A tyrosine sits near the end of one helix in ribonuclease VapC from a Chloroflexota bacterium, just ahead of a glycine- and arginine-rich loop. The patch around it is the target for a 121-residue nanobody. Every structure and outcome here is computed, and none is measured.

Target sequence: MQNTAGVIVDTSVWVDYLRGRNSGRATPLAELINQRQAILCGIVLAEILNGVRSPQERLHLNDLLNALPYRETSRHTWLRAGELAHSLRSQGFPTPLSDLILAALALEHRCALLTYDRHFHRIPRLPLYQPA

Starting nanobody: QVQLQESGGGLVQAGGSLRLSCAASRSLLSGFLLNWYRQPPGMQRELVATIFSNGGTIYADSVKGRFTISRDRARNTVYLQMNSLKPEDTGVYYCNAFRLGRRGAGADHYWGQGTQVTVSS

The two are predicted to dock like this:
């Protein structure tokens, strides 16, 4: 079944792919890009750009990243991320807010999330992208 | 050090096709993003298409559905097939190879010298 809502892709998956590491985890991203289903969001964009050393590197990345499908992070998204953070901490599973904003955005847009991190399986009703 | 050389540009009537080639002087290793940029007359250079080392492709909205980027690893060559050309596609087309830097290493950036594409109405 085709995912028409798209797939939000975590920073570590993007970085792995951008550096050309041919891991099994990075392979699904090529297909998602070709299908226009790989979704970028603000926190991921910021994290990718924060990890570069040079202005030239930043310029090339910015050109490329601007060509991807994008979802804006709203005040509502941040509020939901805060609620998730409180809930998970209360259960004994403190989770970085940067991960929770991704989860909140995915839930808001009914997207799946492609990630390497096991933290996300604890988030209620969050679809995790399963390669075919 | 990598040298990139574009070819295949020229004058073409609107609606026509061209195929640009970019030959690399040596193997482009895993990790390079291979890009086509263009500079229209009097405008800034803009990204046209990208092909990732793992096969993903990205296109500018203005060329989507009309242009196809591809590569031949054995010949170290990147192609841009341009169909349904419009006068606004006129410009100098540049090949670019870019690899993101790691652990104290700078990024690798290589540019070709460009090839002119002119689309007449």
């Amino acid at each position: 079944m085709q995912n028409t809502a798209g797939v939000i892709v975590d920073t570590s998956v993007w970085v792995d792919y951008l550096r050309g590491r041919n891991s099994g985890r990075a392979t699904p991203l090529a297909e998602l890009i070709n299908q226009r289903q790989a979704i970028l969001c603000g926190i991921v964009l910021a994290e990718i750009l924060n990890g570069v050393r040079s202005p030239q590197e930043r310029l090339h990345l910015n050109d490329l990243l601007n060509a991807l499908p994008y979802r804006e992070t709203s005040r509502h998204t941040w509020l939901r991320a805060g609620e998730l953070a409180h809930s998970l901490r209360s259960q004994g599973f403190p989770t970085p807010l940067s991960d929770l904003i991704l989860a909140a955005l995915a839930l808001e847009h009914r997207c799946a999330l492609l990630t390497y991190d096991r933290h996300f399986h604890r988030i209620p009703r969050l679809p995790l992208y399963q390669p075919a | 050090q990598v040298q990139l050389q574009e070819s295949g540009g020229g004058l073409v009537q609107a609606g026509g096709s061209l195929r640009l080639s970019c030959a690399a002087s040596r193997s482009l290793l895993s990790g390079f993003l291979l890009n086509w940029y263009r500079q229209p007359p009097g405008m800034q250079r803009e990204l046209v298409a990208t092909i990732f080392s793992n096969g993903g492709t990205i296109y500018a909205d203005s060329v989507k559905g009309r242009f196809t980027i591809s590569r031949d690893r054995a010949r170290n060559t990147v192609y841009l097939q341009m169909n349904s050309l419009k006068p606004e596609d006129t410009g100098v087309y540049y090949c670019n190879a870019f690899r993101l830097g790691r652990r104290g290493a700078g990024a690798d950036h290589y540019w070709g010298q460009g090839t002119q594409v002119t689309v007449s109405s």

Numbering runs sequentially along each chain, with no antibody scheme. At the start, the binder's CDR2 loop lies against that tyrosine, the target's Y17, and the nearby I33 and L64. CDR3 covers the target's L18, R19, E57, H60 and L61. Each candidate makes one or two swaps in the binder and is compared with the parent sequence, the best design up to that point.

## Candidate 1: G101S

The binder's G101, in CDR3, hydrogen-bonds through its backbone to the target's E57. G101S is expected to raise affinity, and it joins the parent sequence.

The backbone now bonds to the target's R19 instead, and the binder's L100 shifts from E57 to V15. Serine is less flexible than glycine, so it may settle the loop in this arrangement.

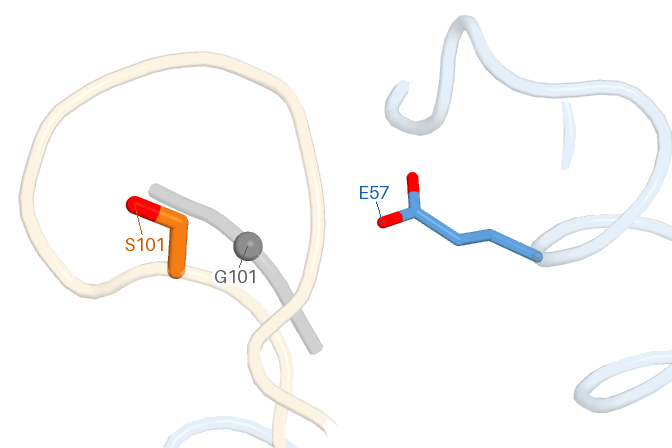
G101S beside the target's E57, with the old side chain gray, the new one orange and target residues blue. The close-ups each come from a single predicted structure, whose polar contacts are dashed; the text counts only contacts that most of the models share.

## Candidate 2: N54D

N54, in CDR2, rests against the target's Y17. Per the model, N54D probably leaves recognition intact, and the parent sequence stays.

Aspartate hydrogen-bonds to the target's Y17 and T27 and touches A30. Those bonds may only repay the cost of drawing a charged group out of water.

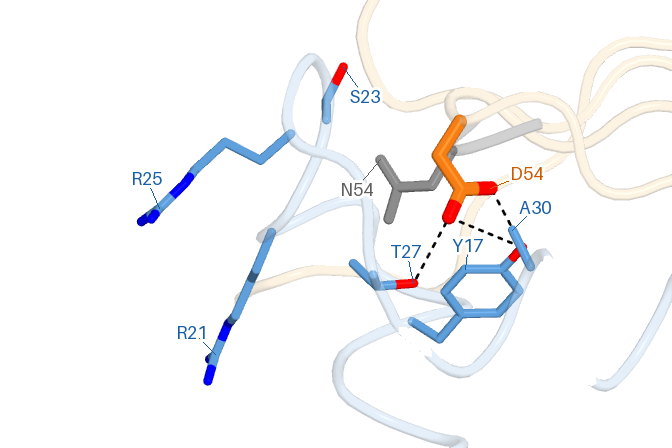
N54D with the target's Y17, T27 and A30.

## Candidate 3: F52I and L100F

In CDR2, F52 contacts the target's Y17, L18 and I33. In CDR3, L100 lies against V15, L18 and R19 and bonds backbone to backbone with L18. Together, F52I and L100F appear to compromise predicted binding severely and are dropped.

The model cannot place this binder reliably. Two hydrophobic contacts change shape at once, so neither swap can be singled out.

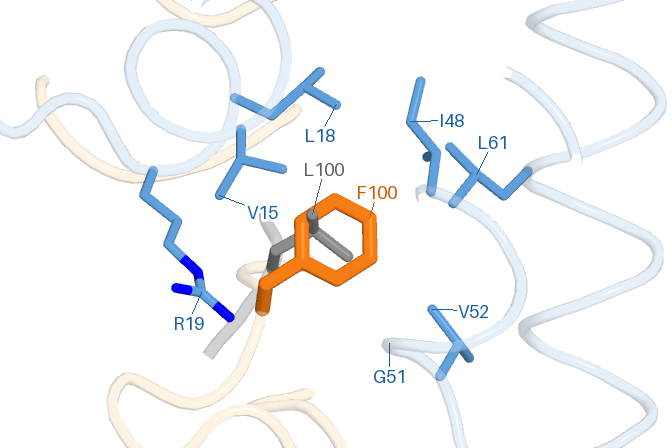
L100F among the target's V15, L18, R19 and L61.

## Candidate 4: G56L

The backbone of G56, in CDR2, hydrogen-bonds to the target's Y17. With G56L, predicted engagement falls below that of the parent sequence, which is kept.

Leucine reaches the target's I33, but the binder's F52 loses that contact and T57 loses its bonds to the target's N34. A side chain this large probably crowds its neighbors out of place.

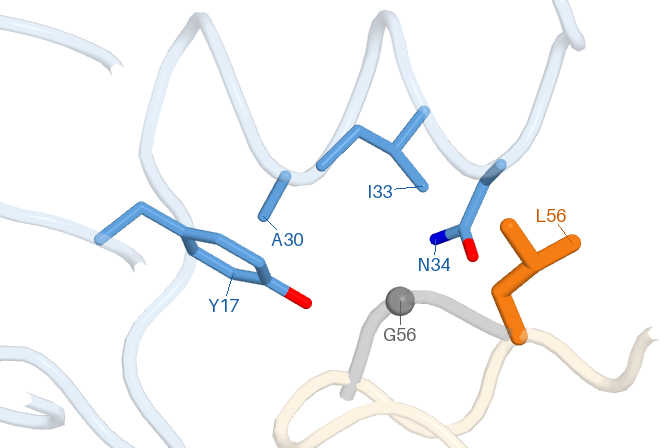
G56L near the target's Y17, A30, I33 and N34.

## Candidate 5: F98I

F98, in CDR3, leans on the target's H60 and L61. Modelled binding deteriorates sharply after F98I, and the swap is discarded.

No dependable complex emerges, so there are no new contacts to read. Isoleucine is hydrophobic too, but probably cannot stand in for a broad, flat ring.

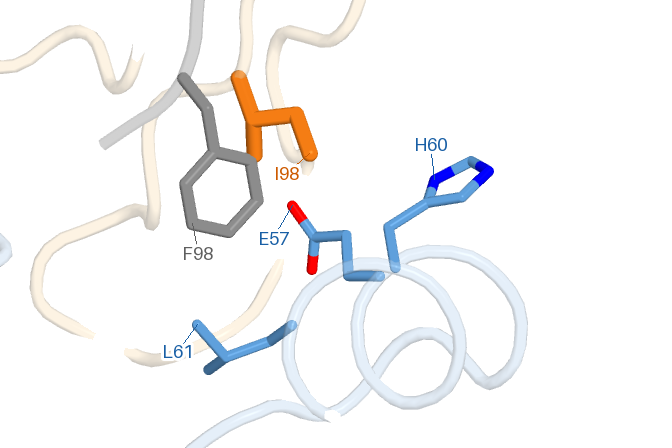
F98I with the target's E57, H60 and L61.

## Candidate 6: S101R

S101 holds the target's R19 through a backbone hydrogen bond. Bearing S101R, the binder is predicted to bind about as strongly as before, so serine stays.

Arginine keeps the bond, though it brings a positive charge near the target's R53. That such different side chains perform alike suggests the backbone matters most here.

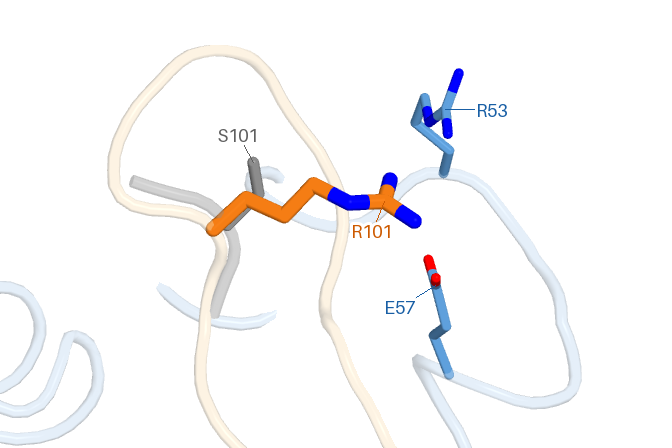
S101R near the target's R53 and E57.

## Candidate 7: G31S

G31, in CDR1, only grazes the target's R19 and G20. G31S is expected to increase affinity and is carried forward.

Serine grazes the same residues, while the binder's Y37 and N96 lose hydrogen bonds to the target's H60. The contacts do not explain the gain, though a stiffer CDR1 might.

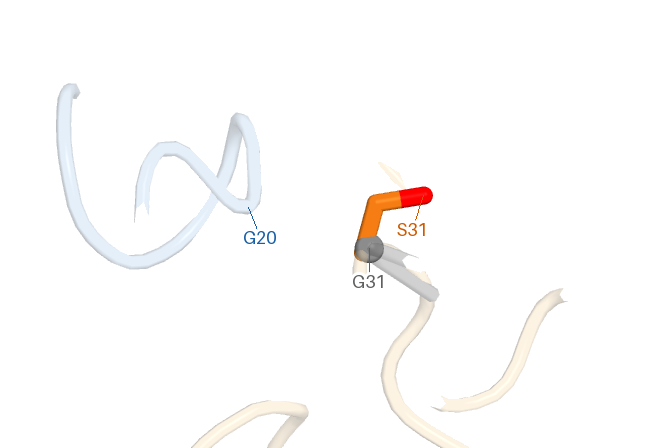
G31S beside the target's G20.

## Candidate 8: G56Y

G56 now makes only light contact with the target's Y17, A30, I33 and N34. Per the model, G56Y probably impairs recognition, and it is set aside.

Tyrosine lies against the target's I33 and R36 and hydrogen-bonds to R36. However, the binder's F52 loses I33 and L64, and T57 loses its backbone bond to N34. As with leucine, bulk seems to cost more than it adds.

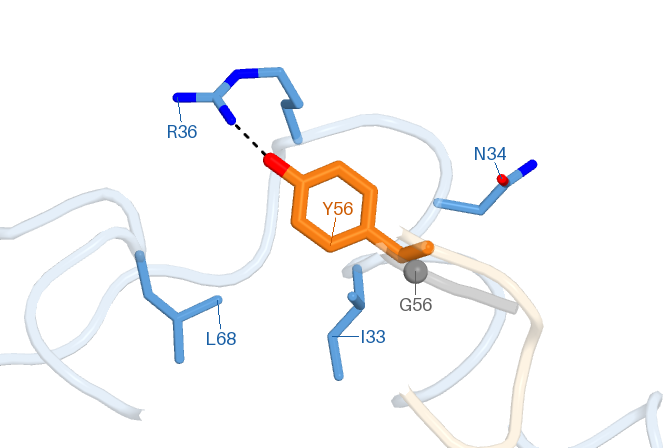
G56Y with the target's I33, N34, R36 and L68, the old binder laid onto the new pose.

## Candidate 9: L100V and A107V

L100 sits against the target's V15, L18 and R19, while A107, also in CDR3, touches and backbone-bonds to E57. In the prediction, L100V with A107V appears to weaken binding greatly, and neither is kept.

V100 retains the backbone bond to the target's L18 but no longer reaches V15. V107 gains the target's V52 and loses the bond to E57. Either loss could matter.

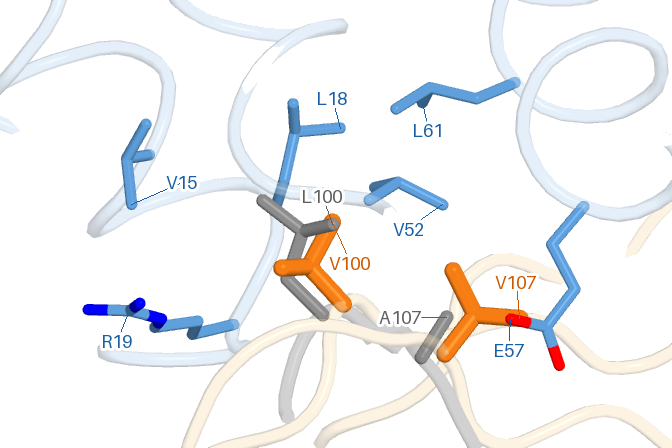
L100V and A107V with the target's V15, L18, R19, V52 and E57.

## Candidate 10: N54D and I58V

N54 now hydrogen-bonds to the target's Y17 and touches N22, while I58, in CDR2, covers L64 and A67. With N54D and I58V, predicted engagement is comparable to that of the parent sequence, which stands.

D54 again bonds to the target's Y17 and T27. The shorter V58 keeps only A67, but the binder's L47 and F98 pick up L64, which may compensate.

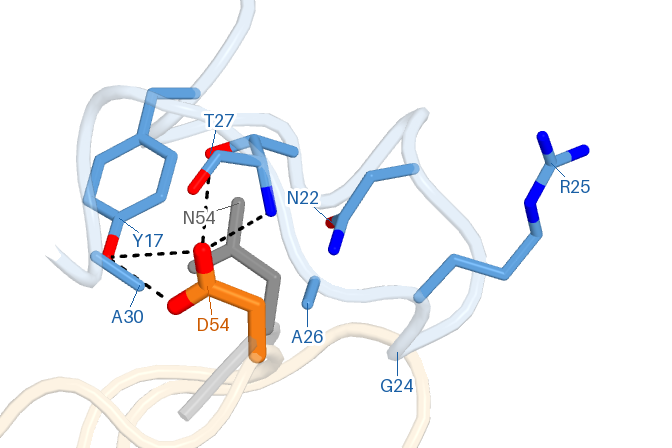
N54D with the target's Y17, N22, T27 and A30.

## Candidate 11: F52L

F52 spans the target's Y17, I33 and L64. Computed binding drops steeply after F52L, so phenylalanine remains.

Leucine holds on to I33 alone. It seems too small to bridge these separate parts of the target.

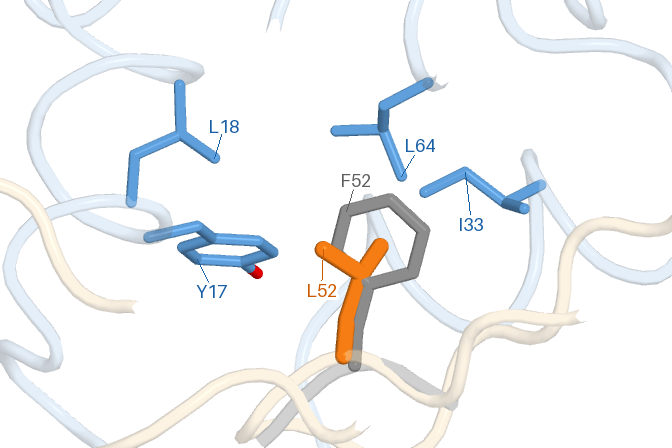
F52L among the target's Y17, L18, I33 and L64.

## Candidate 12: F98L

F98 rests on the target's L61. Carrying F98L, the binder is predicted to bind far less strongly, and the swap is rejected.

As with isoleucine, the model finds no convincing placement. Two aliphatic replacements now suggest that the ring's size or shape matters, perhaps also for supporting CDR3 itself.

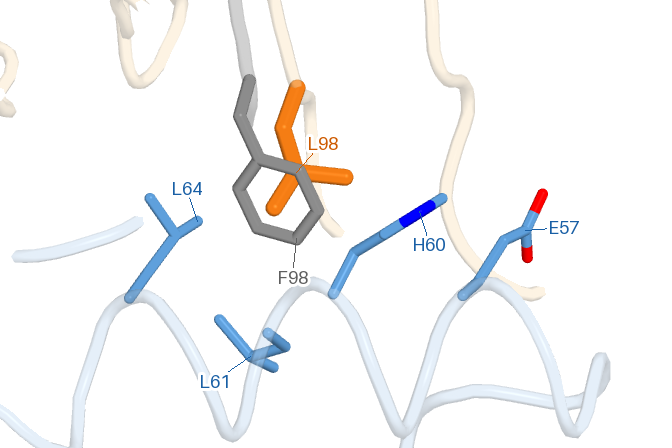
F98L with the target's E57, H60, L61 and L64.

## Candidate 13: N54D and N96Q

N54 contacts the target's Y17 and N22, while N96, at the base of CDR3, has no consistent partner. N54D with N96Q is expected to raise affinity, and both enter the parent sequence.

D54 bonds to the target's Y17, T27 and the backbone of A30, while Q96 just brushes H60. The binder's S30 and S53 gain hydrogen bonds to the target's G24 and N22. This wider polar network may explain the gain, but N54D made no clear difference earlier and N96Q is never tried alone, so the credit belongs to the pair.

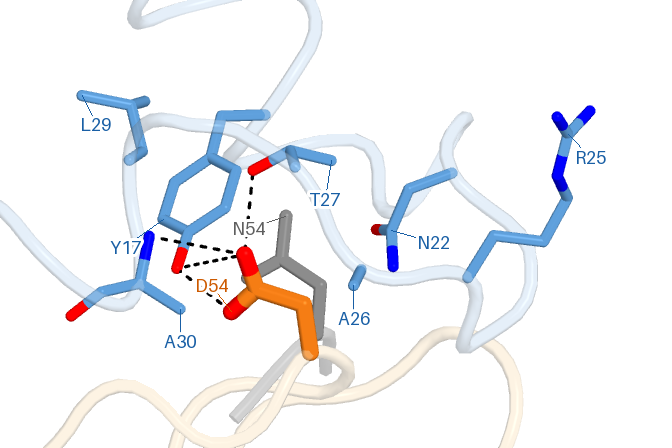
N54D with the target's Y17, N22, T27 and A30.

## Candidate 14: R102I and G104D

In CDR3, R102 hydrogen-bonds to the backbone of the target's R19 and G20, despite the like charge of R21 nearby. G104 skims R19. Per the model, R102I with G104D probably impairs recognition, and both are dropped.

Isoleucine's side chain cannot make those bonds, D104 finds no lasting partner, and the binder's G106 loses its backbone bond to the target's G51. The lost bonds plausibly outweigh any relief from repulsion, though the swaps cannot be separated.

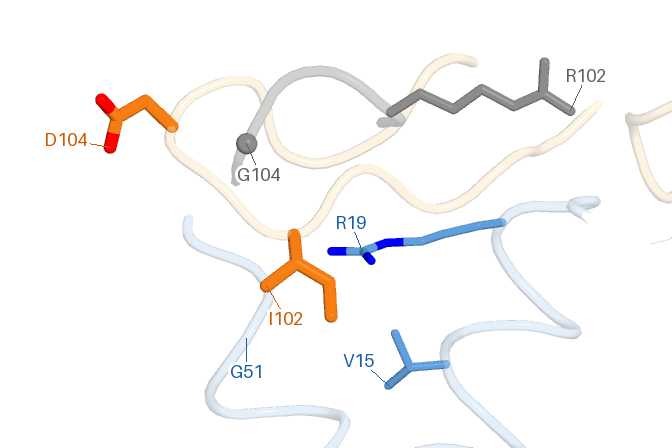
R102I and G104D with the target's V15, R19 and G51, the old binder laid onto the new pose.

## Candidate 15: T57M

T57, in CDR2, bonds to the target's N34 through both backbone and side chain. T57M appears neutral for predicted binding and is not adopted.

Methionine keeps only the backbone bond, which suggests that threonine's hydroxyl adds little.

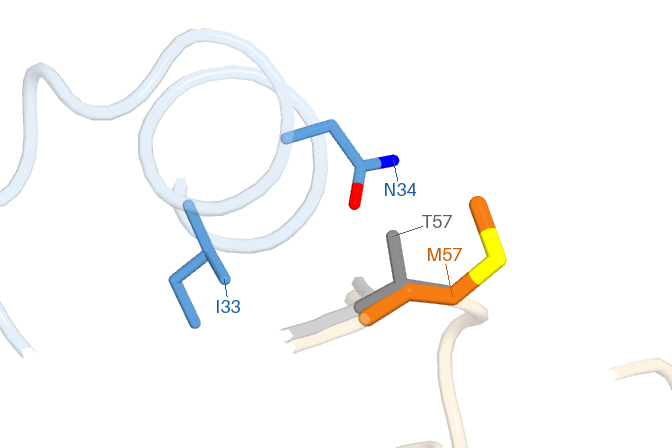
T57M beside the target's I33 and N34.

## Candidate 16: F52Y

F52 still bridges the target's Y17, I33 and L64. With F52Y, modelled engagement falls far below that of the parent sequence, which is retained.

Tyrosine keeps Y17 and I33 but loses L64. Its hydroxyl probably fits poorly in this snug, hydrophobic spot, so an aromatic ring alone does not seem to be enough.

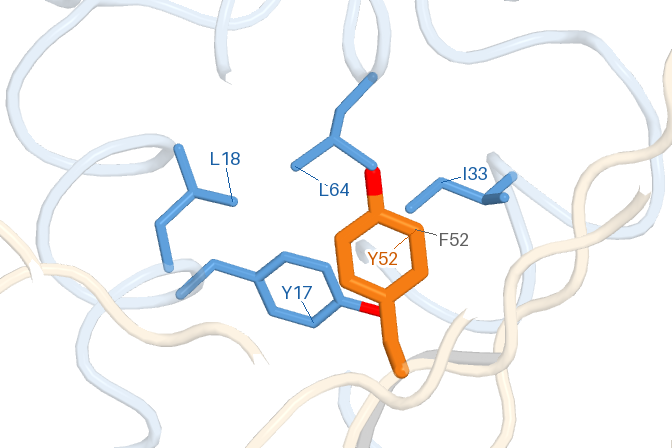
F52Y among the target's Y17, L18, I33 and L64.

## Candidate 17: L100F and A105D

L100 contacts the target's V15, L18 and R19, and A105, further along CDR3, rests on R53. Predicted binding deteriorates greatly after L100F and A105D, and neither is carried forward.

F100 spreads onto the target's E57, H60 and L61 but gives up V15 and the backbone bond to L18. D105 forms no salt bridge with R53, and CDR1 loses contacts with the target's G20 and G24. The ring may be displacing the binder, but the aspartate could share the blame.

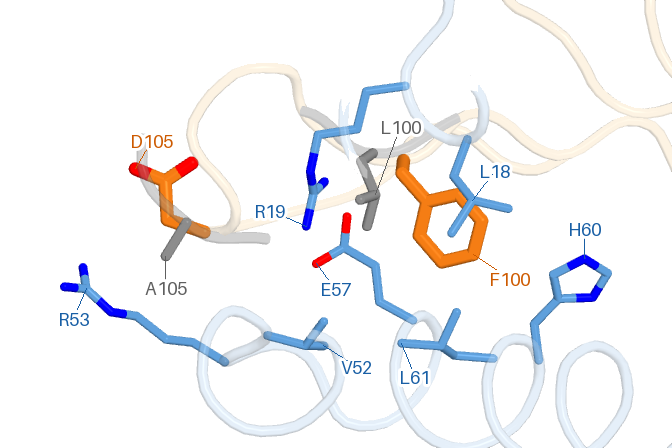
L100F and A105D with the target's L18, R19, R53, E57, H60 and L61.

## Candidate 18: G56A

G56 lightly touches the target's Y17, A30, I33 and N34. Bearing G56A, the binder is predicted to bind more strongly, and the swap is kept.

The methyl group nestles against the target's A30 and I33. The binder's T57 loses its side-chain bond to N34 but keeps the backbone one, and F52 holds its contacts. Alanine seems to fill a small gap that leucine and tyrosine overfill.

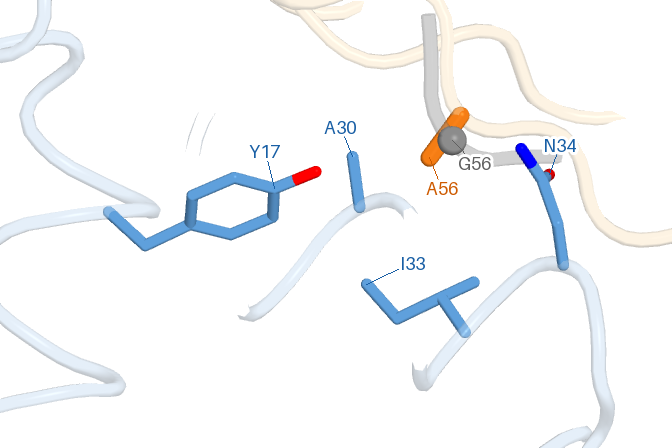
G56A with the target's Y17, A30, I33 and N34.

## What this target wants

The best design overall is candidate 18, which carries G31S, N54D, G56A, N96Q and G101S. Its modelled interface is confident, and its predicted binding is far better than the starting nanobody's.

Final nanobody: QVQLQESGGGLVQAGGSLRLSCAASRSLLSSFLLNWYRQPPGMQRELVATIFSDGATIYADSVKGRFTISRDRARNTVYLQMNSLKPEDTGVYYCQAFRLSRRGAGADHYWGQGTQVTVSS

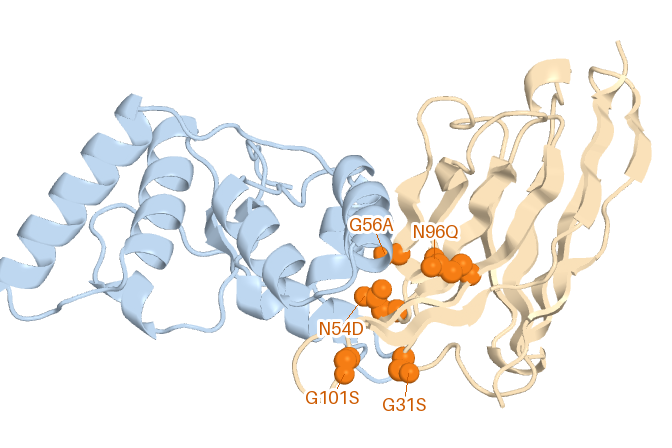
The whole final complex, with the target pale blue, the binder pale orange and side chains that differ from the start as orange spheres.

The predictions favor a closely fitted hydrophobic core. They want phenylalanine at binder position 52, across the target's Y17, I33 and L64, and again at 98, against L61. Leucine at 100, reaching the target's V15 and bonding to the L18 backbone, also looks worth keeping, although it was only changed alongside other swaps.

Around that core, they favor alanine at binder position 56 and serine over glycine at 31 and 101, with arginine tolerated at 101. Aspartate at 54, bonded to the target's Y17 and T27, is favored together with glutamine at 96. Arginine at 102, holding the backbone of the target's R19 and G20, seems safest left alone, while 57 and 58 appear more forgiving.

The predictions argue against bulk at 56, aliphatic replacements for either phenylalanine, and an added hydroxyl at 52. A new contact seems to be of little use here if it pushes the core out of place.